A binder for this site on a Pseudomonas rhodanese-like domain-containing protein has to cover a chemically mixed surface. Aliphatic side chains, prolines and tyrosine rings lie among glutamines and acidic residues, and the problem is to shield the nonpolar groups from water without leaving polar ones buried and unpaired.

The target sequence is: MRSGLIFLLLLMLPPAQASEAPLQVSGATTISVMQARQLYEYGVLFIDVRPPQQWGWGHVHGALHLELDGRFAELQGTDWPREMPLVLYCDSEFCPHSAEAARRAVDWGFQQIYYFRGGYFAWQLLDFPQGKGQEGELFAFILGAPPTAAGEPNPVVE

The starting design, a 66-residue helical minibinder, is: MKIELKDFPPEDVEAARTYLEEVRRLVSDEDAEFDPELAREFREFFGRYDGDEILALFAKLGRRLR

Predicted structure:
Amino acid sequence: MRSGLIFLLLLMLPPAQASEAPLQVSGATTISVMQARQLYEYGVLFIDVRPPQQWGWGHVHGALHLELDGRFAELQGTDWPREMPLVLYCDSEFCPHSAEAARRAVDWGFQQIYYFRGGYFAWQLLDFPQGKGQEGELFAFILGAPPTAAGEPNPVVE
Amino acid sequence: MKIELKDFPPEDVEAARTYLEEVRRLVSDEDAEFDPELAREFREFFGRYDGDEILALFAKLGRRLR
């Protein structure tokens, strides 16, 4: 009869965590690791939303590092055309951050958001192209940046 | 550069439109056929411009699509 019963209802908050990332994100397209690989070959920009330490240990080659609770907010700016296709990924199917990233990007009006749910774990498992360290420039991968890893035996000096 | 005054060649505007369509087609199902010739063409197209120019091109294309 006092206010004590009302305060007890606050202890019934629902669980805040999920064991696996969502299968789908409204307004985004969920893609497989094989589809992600093909988009990579077309030069689609990959956005890594993981923390800096995970990025530093390894990431999709040529990806742009925009941590979810950090630089990812830069995509909201008007400098980013909403028609630009983006692949968003985090660590694995147990990382909910890429689904949240996809939801935000869709809310910001991006038209082609590709939700790579399998993440970096799936990419590594198939030994697809990877980078390390803190490298990452806008469009360096998709602008035909030359392979700098000593892959050119002939001098290309002109 | 001339963001306002830059008129992209019609073939590059068309290439950007084709790129957007091809990306959608490729993810339409697991059996969509990857086209390595288009991948090469897209890389050459992206290589003709710097990052700011690519953003401007897609922004211009987006205005036409609206």

Nothing here is measured; structures and binding effects alike are computational predictions. Each candidate makes one swap in the incumbent, the best binder so far, and is compared with it.

The p.Phe58Leu variant is predicted to bind the target better. In the binder's third helix, leucine keeps the ring's contact with target Pro81. Elsewhere, binder Tyr19 and Val27 gain target Val44 and Thr29, while binder Leu26 and Ile54 lose target Gln38 and Leu143. The smaller side chain may let the helices settle more favorably. This candidate becomes the incumbent.

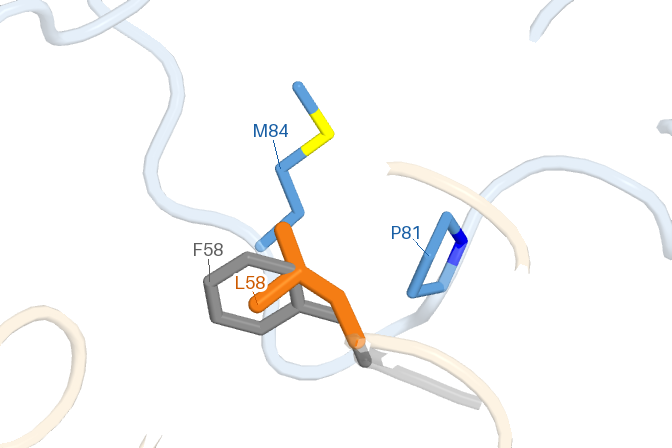
The p.Phe58Leu swap, with the old side chain gray, the new one orange, and target Pro81 and Met84 blue. Only one of the repeated predictions is pictured each time, with dashes for its possible hydrogen bonds; the description keeps to bonds found in a majority of the models.

With p.Leu26Ser, the binder likely ranks below the incumbent in predicted binding. Serine still meets target Tyr42 from the first helix, but binder Glu22 loses its hydrogen bond to that tyrosine. A short, polar side chain probably covers the ring less well, and leucine stays.

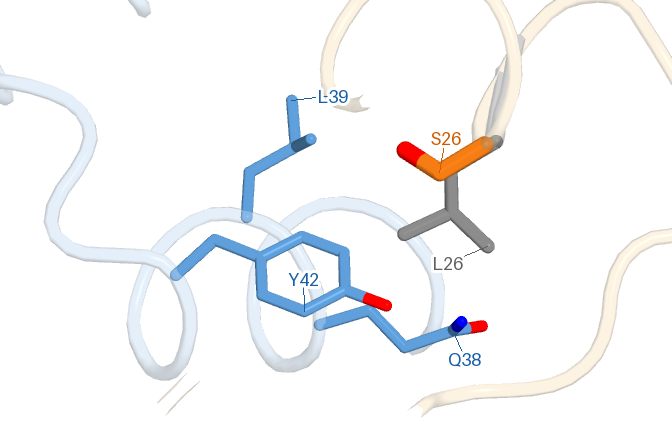
The p.Leu26Ser swap beside target Gln38, Leu39 and Tyr42.

The swap p.Val23Ile makes the modelled hold on the target far looser. Valine, in the first helix, sits against target Val44, Pro85 and Tyr114. Isoleucine additionally reaches target Leu39 and Tyr42, but binder Tyr19 loses target Val44. The extra carbon may overfill a snug space, so that more contact means a poorer fit.

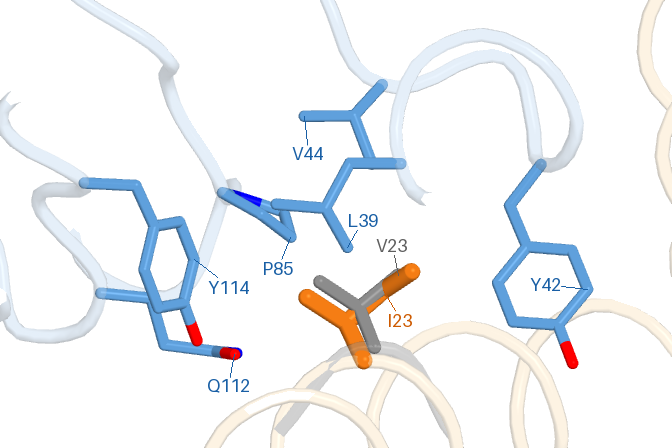
The p.Val23Ile swap among target Leu39, Tyr42, Val44, Pro85 and Tyr114.

For the p.Tyr19Trp variant, we would expect binding on par with the incumbent's. Both rings extend from the first helix onto target Val44 and Pro85. Tryptophan adds a hydrogen bond to the backbone of target Tyr42, while binder Glu22 lets go of that residue. Gain and loss may cancel, and the swap is not kept.

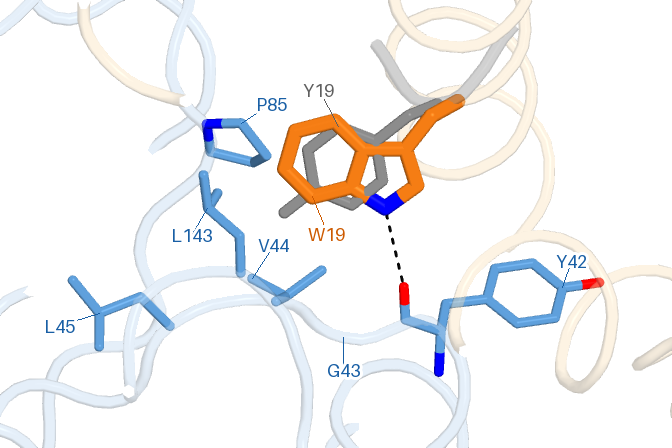
The p.Tyr19Trp swap with target Tyr42, Val44 and Pro85.

The p.Gly51Lys variant is computed to bind about as well as the incumbent. Glycine, in the third helix, only grazes target Phe139 and Ile142, whereas lysine lies against target Leu138. That contact may be too exposed to repay the ordering of a flexible chain. Glycine remains.

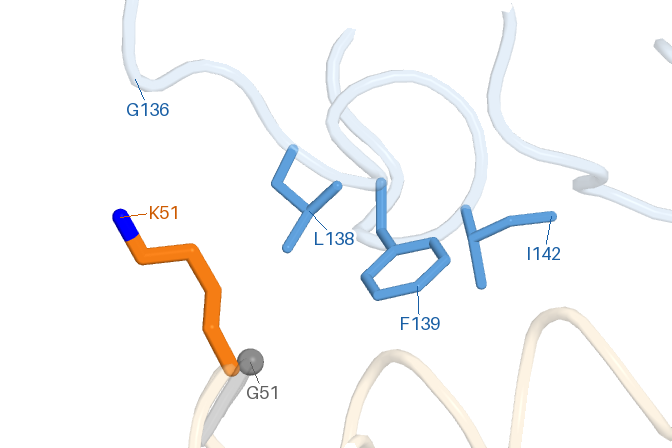
The p.Gly51Lys swap near target Leu138, Phe139 and Ile142.

With p.Leu20Tyr, the design is predicted to fall below the incumbent as a binder. In the first helix, Leu20 touches target Glu83 and makes a backbone hydrogen bond to target Gln112. Tyrosine adds target Pro85 but gives up that bond, and binder Leu58 leaves target Pro81. The longer ring may push the binder off this loop.

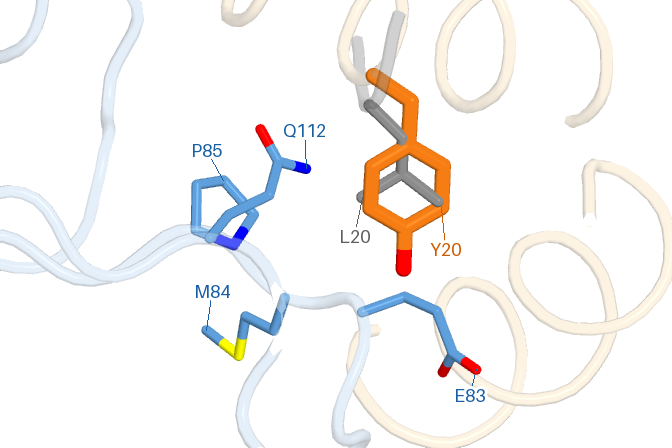
The p.Leu20Tyr swap beside target Glu83, Pro85 and Gln112.

The swap p.Arg24Lys leaves the predicted hold neither tighter nor looser. Either side chain rests against target Gln112 from the first helix, which suggests that arginine's guanidinium offers little over another long, positively charged group. The incumbent is unchanged.

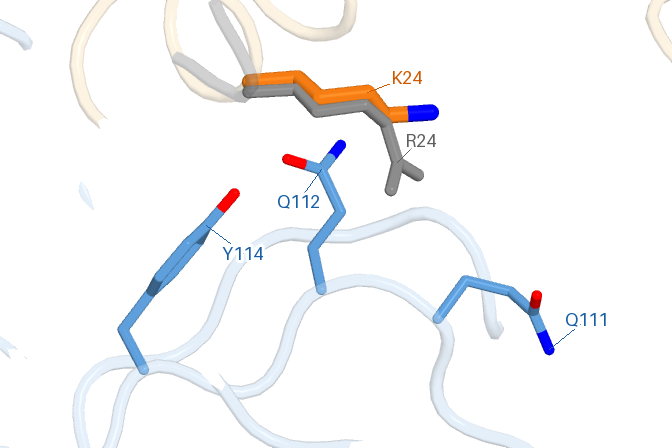
The p.Arg24Lys swap with target Gln111, Gln112 and Tyr114.

For the p.Phe42Arg variant, we would expect far weaker binding than the incumbent's. Binder Phe42, in the second helix, lies against the identically numbered target Tyr42, which arginine scarcely reaches. Binder Leu38 gains contact with the tyrosine, but binder Glu22 loses its hydrogen bond there and binder Leu58 loses target Pro81. A charge is probably costly where two rings previously met.

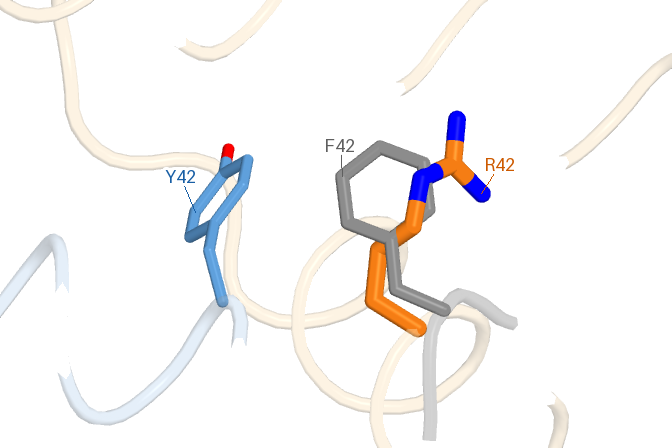
The p.Phe42Arg swap and target Tyr42.

The p.Phe34Leu variant is predicted to bind about equally well. From a binder loop, phenylalanine spans target Gln38, Glu41 and Tyr42. Leucine drops the glutamate, keeps the others and adds a backbone hydrogen bond to the glutamine. An aromatic ring seems dispensable here, though the swap is not carried forward.

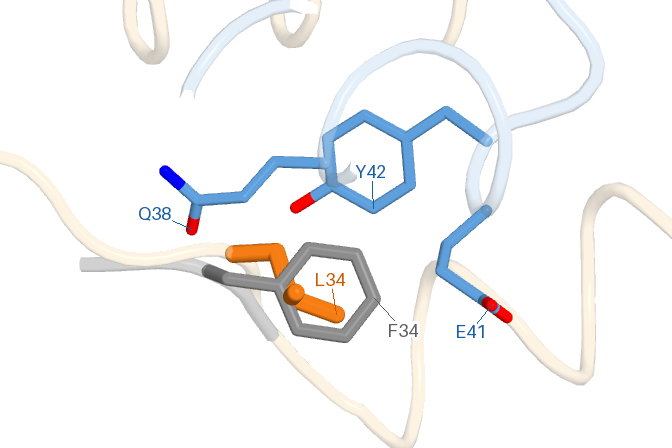
The p.Phe34Leu swap alongside target Gln38, Glu41 and Tyr42.

With p.Asp50Tyr, the binder ranks far below the incumbent in computed binding. The aspartate, in a loop, has no stable partner on the target. Tyrosine finds target Pro153, but the binder shifts position, separating its Glu22 from target Tyr42 and its Leu58 from target Pro81. The new contact may compete with the original seating, or the loop may need aspartate for its shape.

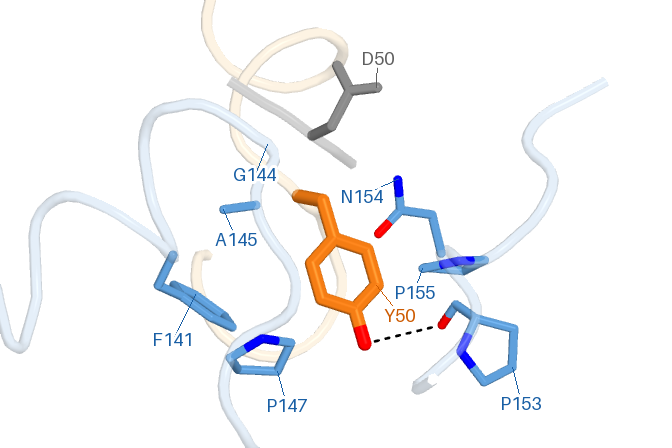
The p.Asp50Tyr swap near target Phe141, Pro147 and Pro153.

The swap p.Phe42Trp loosens the predicted hold on the target. Tryptophan preserves this second-helix contact with target Tyr42, yet binder Glu22 loses both its hydrogen bond and its other contact with the tyrosine. Taken with the larger penalty for arginine, this suggests a preference for a nonpolar ring of phenylalanine's size.

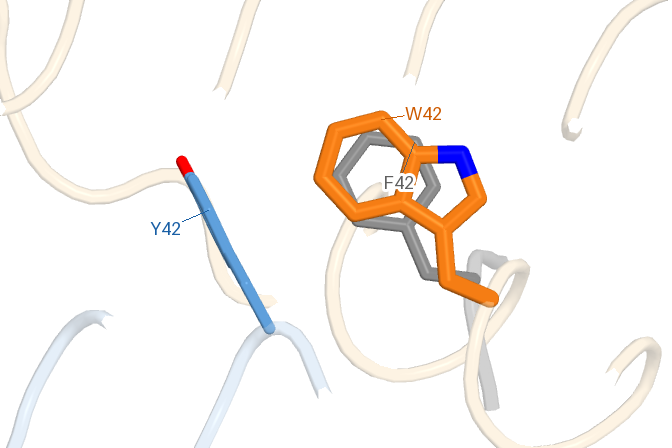
The p.Phe42Trp swap next to target Tyr42.

For the p.Phe46Trp variant, expected binding matches the incumbent's. Phenylalanine, in the second helix, meets target Gly43 and Ile142, and tryptophan retains only the latter. Binder Tyr19 and Glu22 also lose target Val44 and Tyr42, respectively. The contacts do not explain why these losses cost so little. Phenylalanine is retained.

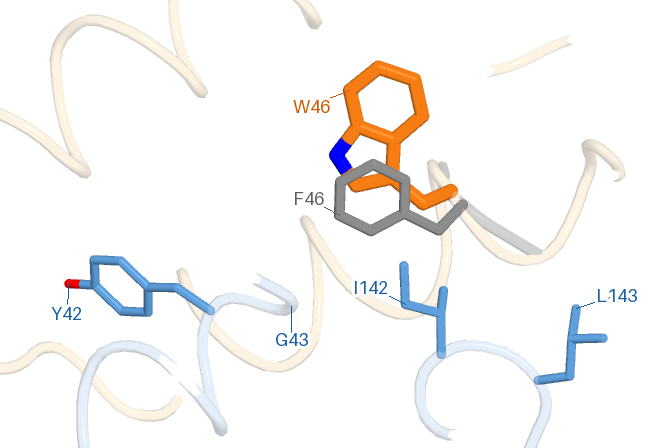
The p.Phe46Trp swap among target Tyr42, Gly43, Ile142 and Leu143.

The p.Tyr19Leu variant is predicted to bind far worse. Leucine gives up the ring's contacts with target Val44 and Pro85 and merely brushes target Tyr42, while binder Phe46 loses target Ile142. Since tryptophan is tolerated, this first-helix position appears to need the reach and broad face of an aromatic side chain.

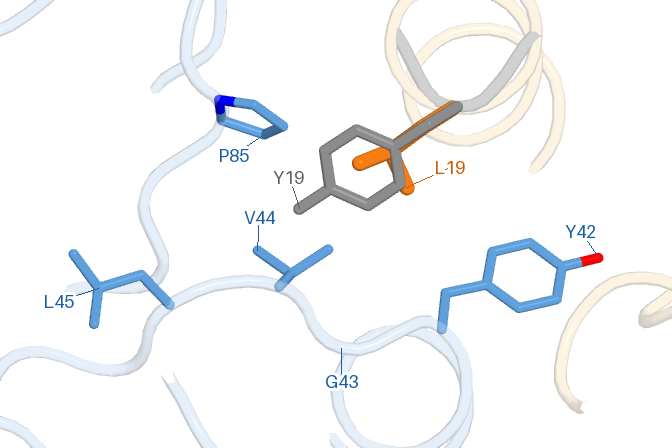
The p.Tyr19Leu swap with target Tyr42, Val44 and Pro85.

With p.Leu38Glu, the design is expected to rank below the incumbent as a binder. Leucine, in the second helix, only skims target Tyr42, whereas glutamate lies against it and forms a hydrogen bond. Binder Glu22, however, disengages from the tyrosine. One bond seems simply to replace another, perhaps at the added cost of partly burying a charge.

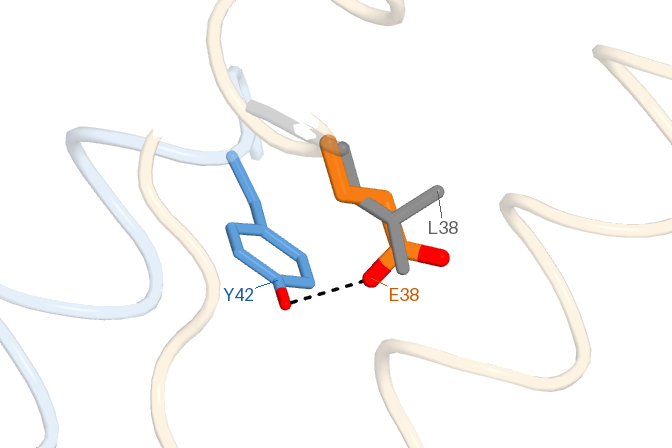
The p.Leu38Glu swap beside target Tyr42.

The swap p.Ala15Val tightens the modelled hold on the target. Neither residue makes lasting contact with the target, although binder Val23, further along the first helix, gains target Leu39. The benefit is presumably indirect, perhaps through packing within the binder, but the contacts do not settle this. The candidate becomes the incumbent.

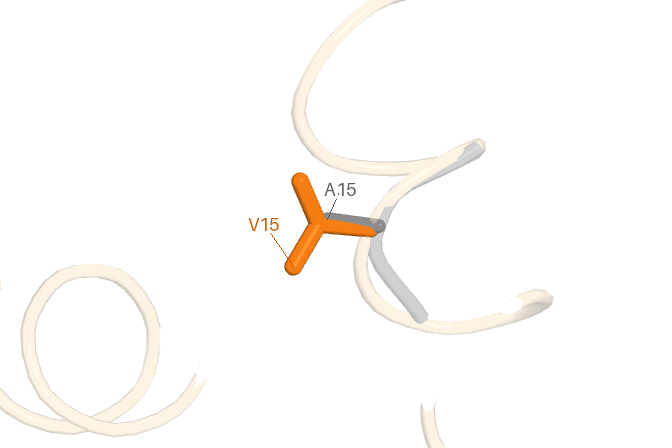
The p.Ala15Val swap, with no target residue near enough to be drawn.

For p.Leu20Tyr on this new background, we would expect weaker binding than the incumbent's. Tyrosine keeps target Glu83 and adds target Met84 and Pro85, but binder positions 20 and 24 both lose backbone hydrogen bonds to target Gln112, and binder Val23 loses target Leu39. Again, the added bulk appears to disturb the neighbouring fit.

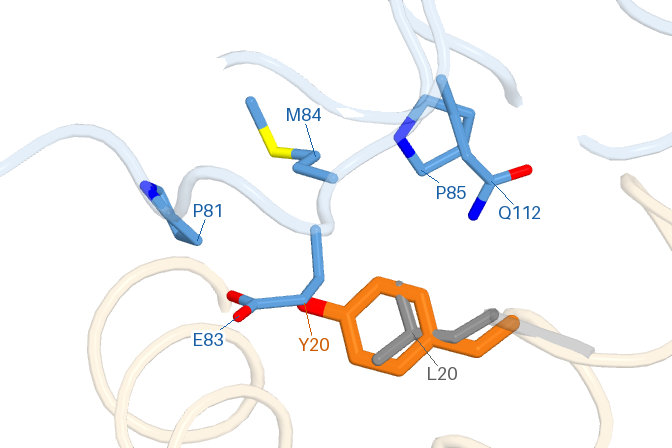
The p.Leu20Tyr swap among target Glu83, Met84, Pro85 and Gln112.

The best design overall carries p.Ala15Val and p.Phe58Leu, and is predicted to bind better than the start, with a confidently modelled interface.

Its sequence is: MKIELKDFPPEDVEVARTYLEEVRRLVSDEDAEFDPELAREFREFFGRYDGDEILALLAKLGRRLR

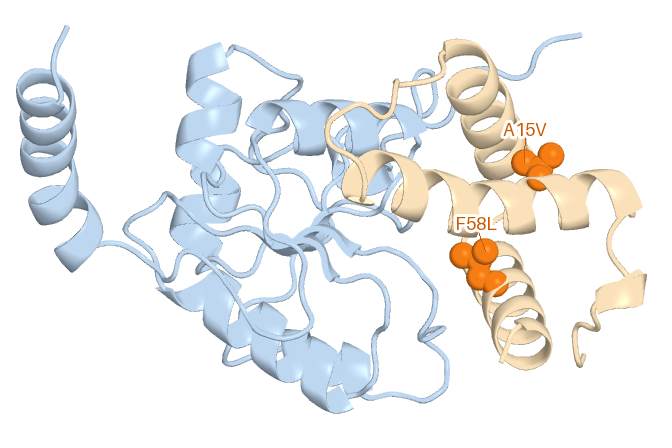
The whole final complex, with the target pale blue, the binder pale orange and side chains that differ from the start as orange spheres.

The predictions favor a binder that covers target Tyr42, Val44 and Pro85 with closely sized, largely nonpolar side chains. On the binder, this means an aromatic residue at 19, valine at 23, leucine at 26 and phenylalanine at 42. Leucine is preferred to the rings tried at binder positions 20 and 58, which face the target loop bearing Pro81 and Glu83, and valine is preferred to alanine at 15, away from the interface. Binder positions 24, 34, 46 and 51 accept the alternatives tried without gain.

The predictions disfavor extra bulk at binder positions 20, 23 and 42, loss of the ring at 19, serine at 26, glutamate at 38, arginine at 42 and tyrosine at 50. Several of these swaps add a contact while disturbing others, so the favored course on this target is to preserve the fit of the nonpolar core before reaching for more surface.